Substitutions in a minibinder against a fungal heterokaryon incompatibility domain

A bulky tryptophan stands out from a strand at the centre of this site, on a heterokaryon incompatibility domain-containing protein from Pyrenophora tritici-repentis. The binder has 67 residues. All structures and effects on binding described here are computed, not measured.

Target sequence: MANTTKITYDEVPLSFGSSTNFRLLTIEPCSDPNDEVYCNLHVRAMEEPPQYIALSYTWGEPSPTRMIMLNGRPFRVRQNLWDFLVQARSHNLTTMLWVDALCIDQSQFKERNHQVSMMGRIYSGANYVIVWLGRVTPTLEKSWQLMNTTYLYFIKMWINKPAG

Starting binder: MTEEQAEEVLEKVMKVREEFGSDVPFMIILSRDGSVTVFVANEEEAEAVKEVLPDYILKYVLIKKIQ

Here is the predicted structure of the unmutated complex.
């Protein structure tokens, strides 16, 4: 899993030289709900991004995890995110998404610190915000309380900054 | 919709969700035109959301079933 994760992100590396970059996610359409979820990452500049949606959610329980295909490679996500991806696919969501757990290589401290420092800008540049509350579980409810100030802060920044 | 109104929507929808303990996830979509779409599991939850939100917020809110 760790080696597969590194290879996946090495194929879509972020560069911070001449421009500030981030990754956006697409979900492949599927007619069979039993098929695995296929997602692709795309590197884009923050200065002139395409239209995208920022996802606000809490990560929830570390287990169980579910497998998706990310850039054609196995990738495990926590149940709450998997539930969102399945729902989004079933509704034929084609707009690019920003999802911190997928768009940031969480194993790379330098990248993670940089991208987290840019979250205000990433949220402000989004066309929509989806707040995925998920199912009621003790862990999700506690995480929402703990993360409420962080995600709510970025939602408030999104509300107060015009898209253009 | 203002920042304060959006915070009120989030807080109140989260309380309805917790009270019902639904097996089905809730979702909220915030749009740049100031409208808000709240996705709930069933009609009972939809009515509960309508009851907790004041009328001046409800004019911005559309409630749908998530399925």
């Amino acid at each position: 899993m760790a080696n597969t994760t590194k290879i996946t992100y090495d194929e879509v590396p972020l560069s911070f030289g001449s421009s500030t970059n981030f990754r956006l996610l697409t979900i492949e359409p599927c007619s069979d709900p039993n098929d695995e979820v296929y997602c692709n990452l795309h590197v884009r500049a923050m200065e002139e991004p395409p239209q995208y949606i920022a996802l606000s959610y809490t990560w929830g329980e570390p287990s169980p995890t579910r497998m998706i295909m990310l850039n054609g490679r196995p990738f495990r996500v926590r149940q709450n995110l998997w539930d969102f991806l399945v729902q989004a696919r079933s509704h034929n969501l084609t707009t690019m998404l920003w999802v911190d757990a997928l768009c940031i290589d969480q194993s790379q401290f330098k990248e993670r610190n940089h991208q987290v420092s840019m979250m205000g800008r990433i949220y402000s540049g989004a066309n929509y915000v989806i707040v995925w509350l998920g199912r009621v579980t003790p862990t999700l409810e506690k995480s929402w309380q703990l993360m409420n100030t962080t995600y709510l802060y970025f939602i408030k920044m999104w509300i107060n900054k015009p898209a253009g | 919709m203002t920042e304060e109104q959006a915070e009120e929507v989030l807080e109140k929808v989260m309380k309805v969700r917790e009270e019902f303990g639904s097996d089905v996830p809730f979702m909220i979509i915030l749009s740049r035109d100031g409208s808000v779409t709240v996705f709930v599991a069933n009609e009972e939850e939809a009515e509960a959301v309508k009851e907790v939100l004041p009328d001046y917020i409800l004019k911005y809110v559309l409630i749908k079933k998530i399925q």

Residues numbered up to 67 are the binder's, and all higher numbers are the target's. At the start, the binder's first strand pairs with the target strand around that tryptophan, Trp132: Phe26, Ile28 and Leu30 form backbone hydrogen bonds along Val129 to Gly134. The binder's first helix rests against Leu133, Val136, Trp144, Leu152 and Lys156. Each design is built on, and compared with, the parent, meaning the best design so far.

1. Would p.Pro25Gly with p.Ser31Gly bind more weakly than the parent, or more strongly? Result: more strongly, the model predicts. Pro25, in the loop before the first strand, lay against Trp132, Gly134 and Arg135. Glycine gives up those contacts but forms a backbone hydrogen bond to Gln87. Within the strand, Ser31 leaned on Tyr128, which Gly31 only grazes. Asp23 also gains a salt bridge to Arg135, and Met27 reaches Phe84. Flexibility at both ends may help the strand settle, though neither substitution is tested alone. Both are carried forward.

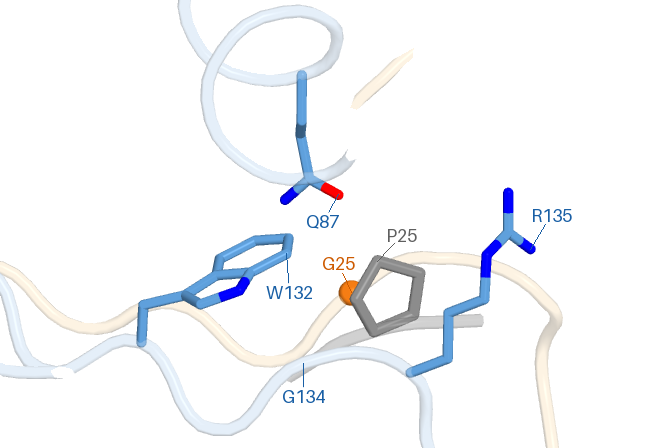
The p.Pro25Gly site with target Gln87, Trp132, Gly134 and Arg135; in close-ups the old side chain is gray, the new one orange and the target's residues blue. Each close-up shows one of several predicted models, with close polar atoms joined by dashes; the text goes by what most predictions agree on, which may be fewer bonds.

2. Which bin suits p.Ile29Leu with p.Gly31Asn: stronger binder, weaker binder or no change? Result: a predicted weaker binder. Leu29 meets Tyr128 and Ile130 as isoleucine did, and Asn31 now rests on Tyr128. However, neighbouring Arg32 loses both its backbone hydrogen bond and its packing with Asn127. A side chain at 31 may displace the end of the strand, and leucine generally favors strands less than isoleucine does. The parent stays.

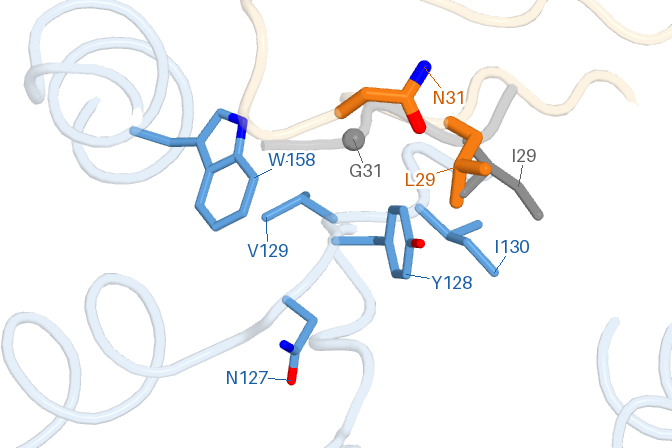
The p.Ile29Leu and p.Gly31Asn sites with target Asn127, Tyr128, Val129, Ile130 and Trp158.

3. What happens to binding with p.Arg17Ser and p.Lys65Arg? Result: predicted binding deteriorates sharply. Arg17, in the first helix, only brushed Val136 and Leu140, and serine is similarly peripheral. Lys65, in the third strand, had a glancing contact with His91 that arginine lacks. Such small local changes do not explain the drop, although the helix also loses the Glu3 salt bridge to Lys156 and its hold on Leu140. Neither substitution is kept.

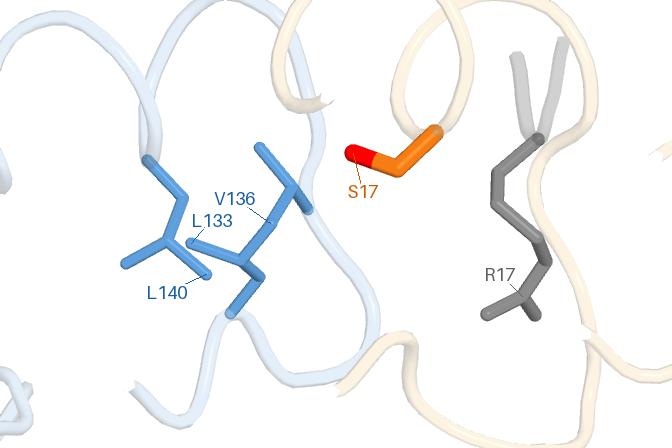
The p.Arg17Ser site with target Leu133, Val136 and Leu140.

4. Would p.Met27Arg with p.Leu30Phe bind more weakly or more strongly? Result: much more weakly, by prediction. Met27 reached from the strand to Phe84, Ile130 and Trp132. Arginine loses Phe84 but hydrogen-bonds to Gln87 and His91, while Phe30 keeps the backbone bond to Val129 and adds contact with Val131. The helix loses its links to Leu140 and Glu141. A charge beside nonpolar residues, or an oversized ring at 30, may cost more than the new contacts return. The parent stays.

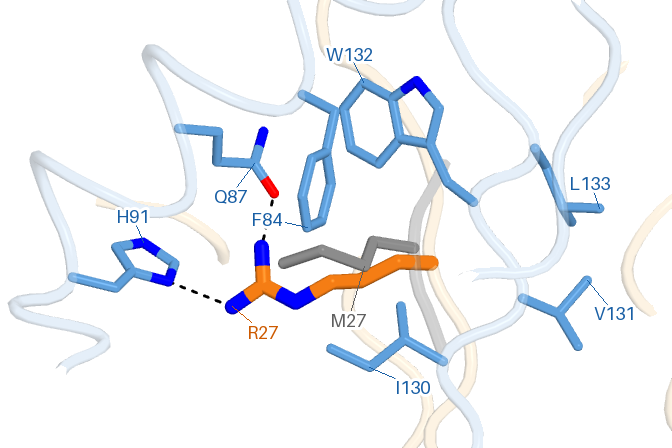
The p.Met27Arg site with target Phe84, Gln87, His91, Ile130 and Trp132.

5. Is p.Met27Tyr with p.Leu30Gly a stronger binder, a weaker one or unchanged? Result: a far weaker binder is predicted. The model cannot place this design reliably, so its contacts are unknown. Tyrosine puts a rigid ring where flexible methionine fitted against Ile130 and Trp132. Glycine removes the side chain that met Trp158 and may loosen the pairing with Val129. Both are discarded.

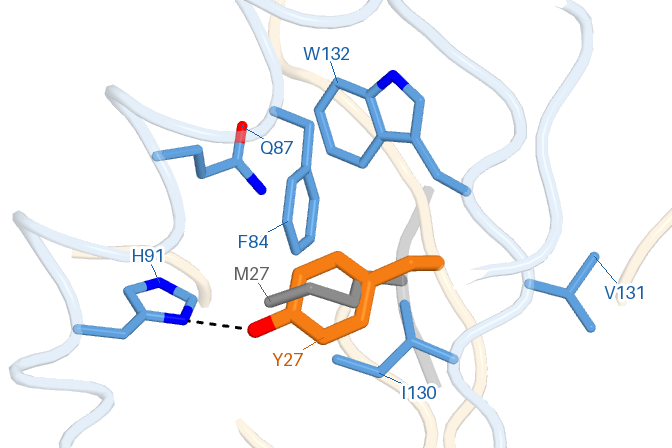
The p.Met27Tyr site with target Phe84, Gln87, Ile130 and Trp132.

6. How does binding respond to p.Glu3Gly with p.Lys64Gly? Result: it deteriorates in the model. Glu3, at the start of the helix, formed a salt bridge with Lys156 and a hydrogen bond with Asn160, whereas glycine offers only a backbone bond to Asn160. In the third strand, losing Lys64 removes a contact with His91. These peripheral contacts may help, or the glycines may destabilize the binder's own helix and strand. The parent stays.

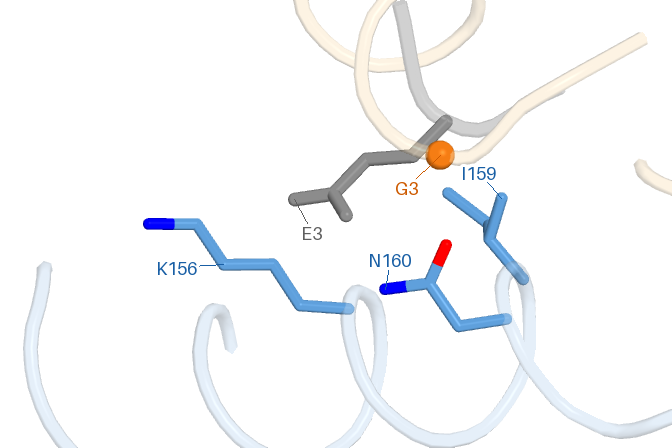
The p.Glu3Gly site with target Lys156, Ile159 and Asn160.

7. Would p.Met27Val with p.Ile29Phe weaken or strengthen binding? Result: the prediction is much weaker binding, with no dependable placement of the binder. In the parent, these strand residues flank Ile130, with Met27 extending to Trp132 and Ile29 to Tyr128. Valine may be too short for the first role, or phenylalanine too bulky for the second. Neither is carried forward.

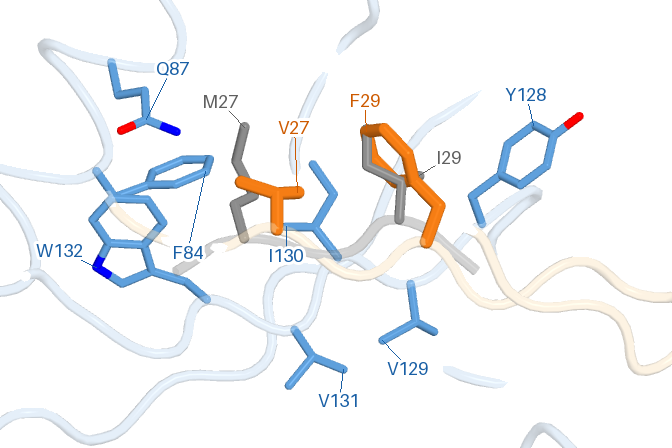
The p.Met27Val and p.Ile29Phe sites with target Phe84, Tyr128, Ile130 and Trp132.

8. Where does p.Glu18Tyr with p.Met27Asp belong: stronger, weaker or no change? Result: far weaker, as computed, and the bound arrangement is uncertain. Glu18, in the helix, hydrogen-bonded to the backbone of Leu140 and Glu141, a role tyrosine may not reproduce. Aspartate puts a short, charged group where methionine met Phe84, Ile130 and Trp132, and shedding water there is probably costly. The parent stays.

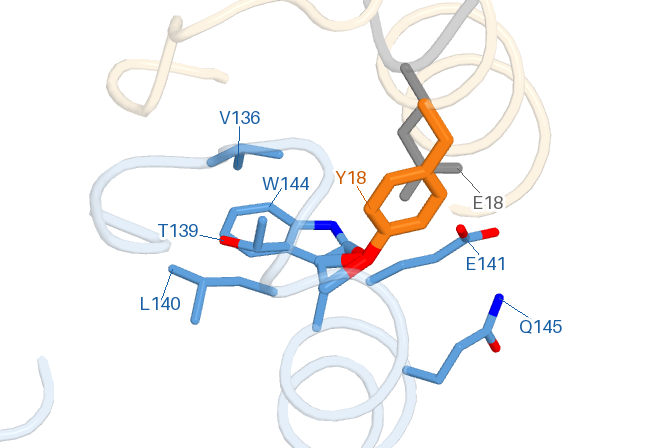
The p.Glu18Tyr site with target Thr139, Leu140, Glu141 and Trp144.

9. What happens when the binder carries p.Glu7Lys and p.Phe26Tyr? Result: predicted binding improves. Glu7, in the helix, had a salt bridge to Lys156, while lysine lies against Met147, plausibly through its long hydrocarbon stem. Tyr26 leaves Leu140 but retains Leu133 and the backbone bonds to Leu133 and Gly134. The binder shifts, bringing Ile28 against Leu133 and letting Arg17 bond to that residue's backbone and rest on Arg135. The benefit may come from this new seating, and cannot be assigned to either substitution. Both enter the new parent.

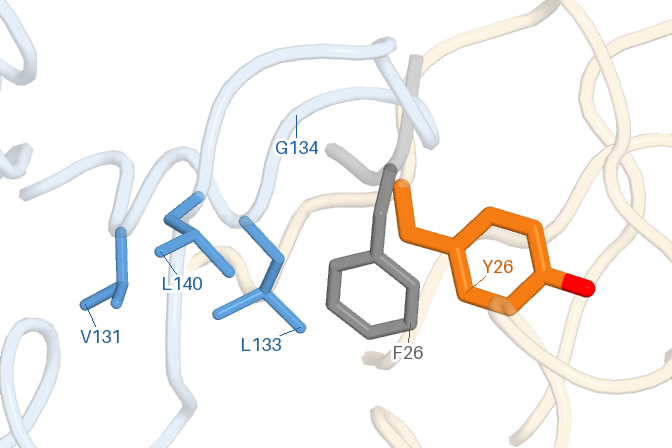
The p.Phe26Tyr site with target Val131, Leu133, Gly134 and Leu140.

10. Would p.Met27Leu with p.Gly31Ser bind more weakly or more strongly than this parent? Result: more weakly, the model suggests. Leu27 still meets Ile130 and Trp132, and Ser31, like glycine, makes only faint contacts. But the binder moves: the helix gains Trp144 and Leu140, while Arg17 and Ile28 lose the contacts acquired in design 9. Branching at 27 or added bulk at 31 may disturb that seating. The parent stays.

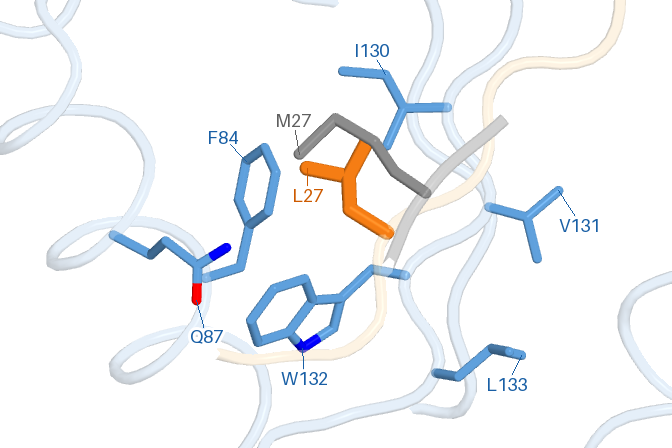
The p.Met27Leu site with target Phe84, Gln87, Ile130 and Trp132.

11. Does p.Met27Leu with p.Arg32Gly count as stronger, weaker or unchanged? Result: far weaker in the prediction. Arg32, in the loop after the strand, hydrogen-bonded to the backbone of Ser124 and Ala126 and lay against Asn127 and Trp158. Glycine loses nearly all of this, and Leu27 keeps Trp132 but not Ile130. The larger drop than in design 10, which shares Leu27, suggests that Arg32 is an anchor. Both substitutions are dropped.

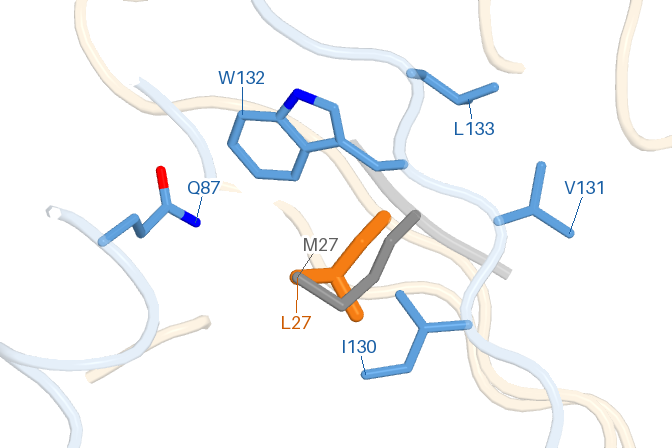
The p.Met27Leu site with target Gln87, Ile130, Val131 and Trp132.

12. What becomes of binding with p.Lys15Glu and p.Gly21Asn? Result: it is expected to stay about level. Helix position 15 has no consistent contact with the target under either charge, and loop position 21 only skims Val136 with either residue. Leu30 loses contact with Phe154, with little apparent cost. Both positions probably lie too far out to matter much. The parent stays.

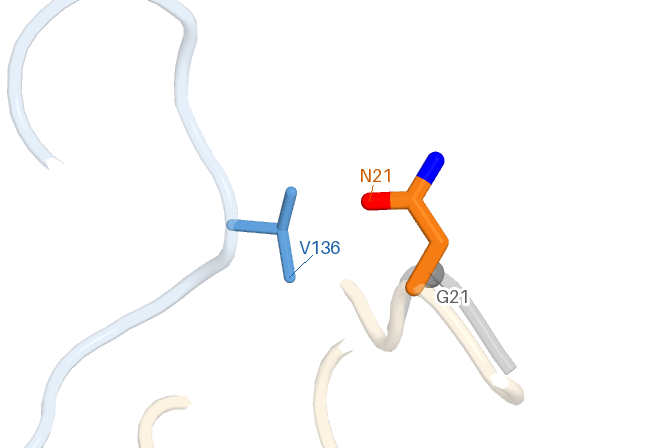
The p.Gly21Asn site with target Val136.

13. Would p.Gln5Lys with p.Ile28Val give weaker or stronger binding? Result: much weaker binding is predicted, and the model finds no reliable docking. Gln5, in the helix, had no stable target contact. Ile28 paired with the Val131 backbone and pressed against Leu133, so losing a methyl group might loosen the middle of the interface. Lys5 could also act indirectly, and the parent's contacts do not explain so large an effect. Neither is kept.

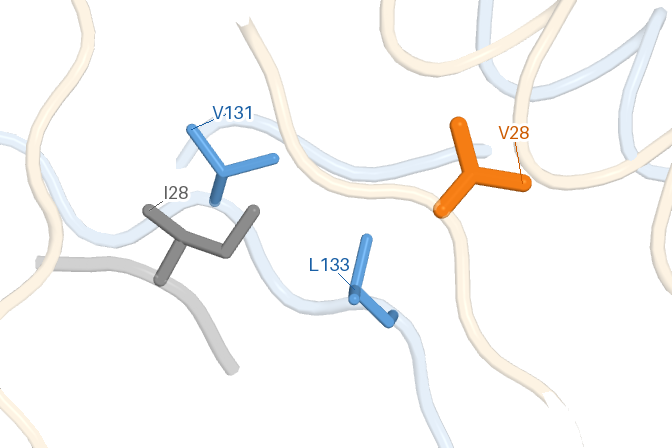
The p.Ile28Val site with target Val131 and Leu133, the variant laid onto the parent's pose.

14. Which bin takes p.Leu30Asn with p.Gly31Trp: stronger, weaker or no change? Result: far weaker, according to the model. Leu30 bonded to the Val129 backbone and nestled against Val131 and Phe154, but polar asparagine meets only Tyr128. Trp31 finds Ser124, Trp158 and Lys161, where glycine made little contact. The binder shifts, and Gly25 replaces Tyr26 as the backbone partner of Leu133. The ring's new contacts apparently cannot offset the disrupted strand pairing. The parent stays.

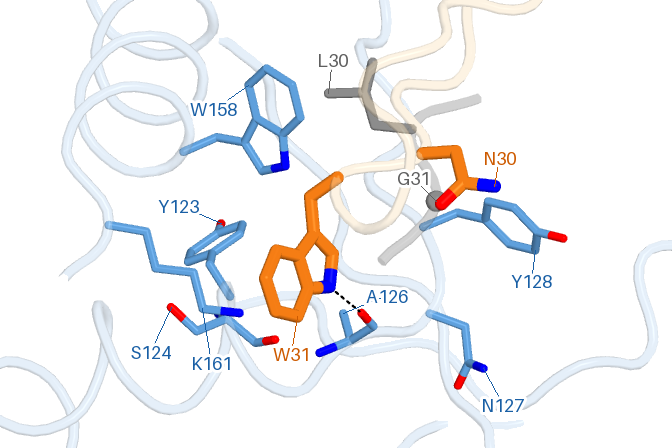
The p.Leu30Asn and p.Gly31Trp sites with target Ser124, Tyr128, Trp158 and Lys161, the old binder laid onto the new pose.

15. What do p.Ile28Thr and p.Asp33Pro do to binding? Result: predicted binding deteriorates greatly, leaving the binder's position unresolved. Threonine shortens the side chain beside Leu133 and brings a hydroxyl into nonpolar surroundings. Asp33 had no regular target contact, but proline could constrain the loop that presents Arg32. Either might be responsible, and both are discarded.

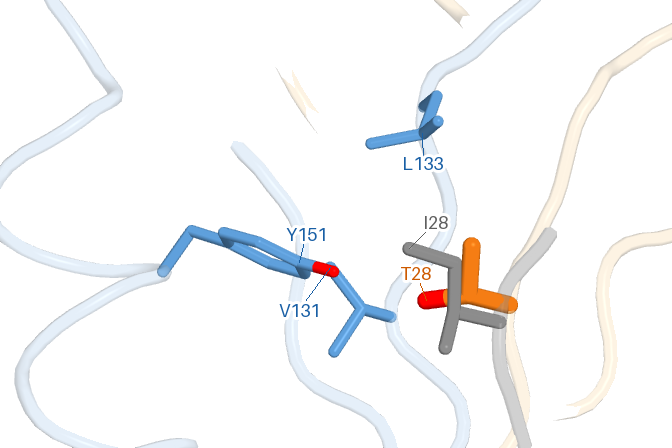
The p.Ile28Thr site with target Val131, Leu133 and Tyr151.

16. Would p.Met27Ile with p.Ile28Val bind more weakly or more strongly? Result: more weakly, as modelled. Ile27 touches Trp132 but loses Ile130, as does Ile29, perhaps because branching changes the fit between the strands. Val28 retains both the Val131 backbone bond and the Leu133 contact. Valine can therefore be accommodated here, which cautions against blaming it alone for design 13. The parent stays.

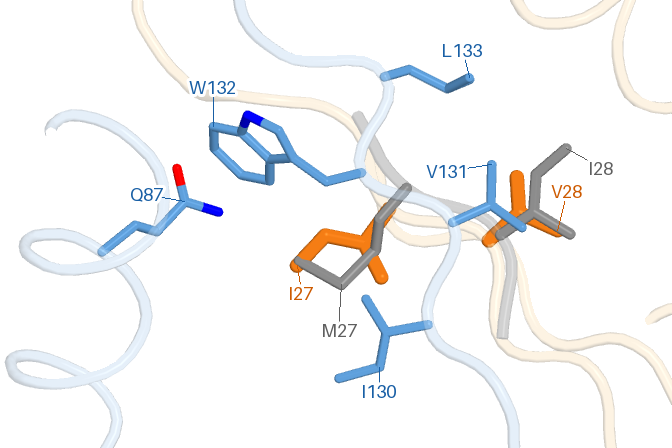
The p.Met27Ile and p.Ile28Val sites with target Ile130, Val131, Trp132 and Leu133.

17. Is p.Tyr26Val with p.Met27Leu stronger, weaker or unchanged? Result: far weaker, by computation. Val26 preserves the backbone bonds to Leu133 and Gly134 but loses the ring's contact with Leu133. Leu27 still meets Ile130 and Trp132. Since Leu27 accompanies a smaller drop in design 10, the missing ring probably contributes. Neither substitution is kept.

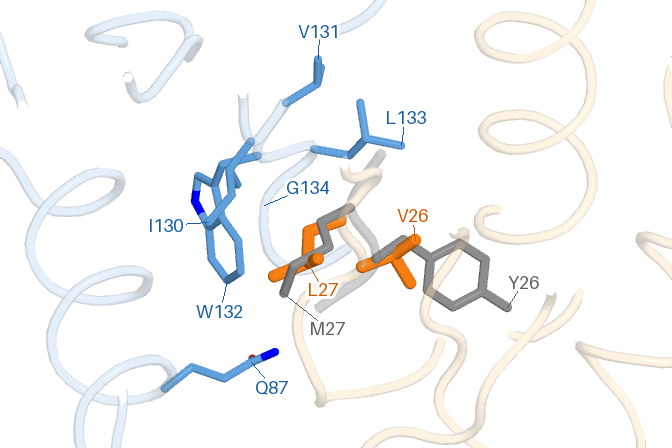
The p.Tyr26Val and p.Met27Leu sites with target Ile130, Trp132, Leu133 and Gly134.

The best overall is design 9, carrying p.Glu7Lys, p.Pro25Gly, p.Phe26Tyr and p.Ser31Gly. It is predicted to bind far better than the starting binder, with a confidently modelled interface.

Final binder: MTEEQAKEVLEKVMKVREEFGSDVGYMIILGRDGSVTVFVANEEEAEAVKEVLPDYILKYVLIKKIQ

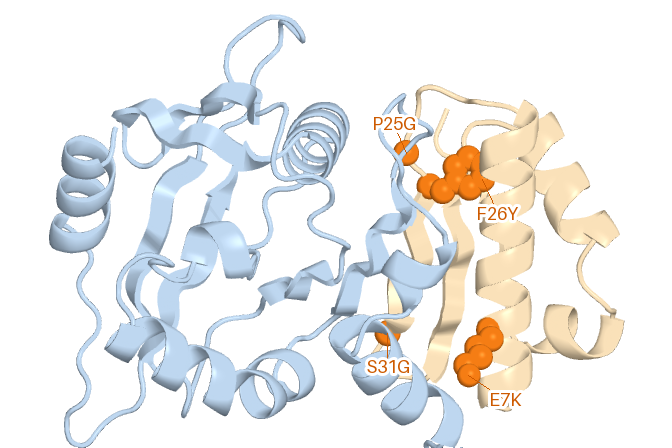
The final complex, with the target pale blue, the binder pale orange and side chains that differ from the start as orange spheres.

The predictions favor a binder strand that pairs through positions 26, 28 and 30 with the target backbone from Val129 to Gly134. Because substitutions always came in pairs, the preferences at single positions are inferences. Position 26 appears to need an aromatic ring and position 28 an isoleucine, both against Leu133, while leucine at 30 suits Val131 and Phe154. On the strand's other face, flexible Met27 fits Ile130 and Trp132, and Ile29 fits Tyr128 and Ile130. Every design replacing Met27 is predicted to bind less well.

Around this strand, the model favors glycine at 25 and 31, and a long hydrogen-bond donor, arginine, at both 17 and 32 to reach the target backbone. The helix supplies Leu10 and Met14 against Leu133, and Lys7 against Met147, while positions 15 and 21 seem tolerant. The predictions argue against charged or small polar side chains in the strand's nonpolar contacts, added bulk at 31, and shortening either arginine, even when the replacement picks up contacts elsewhere.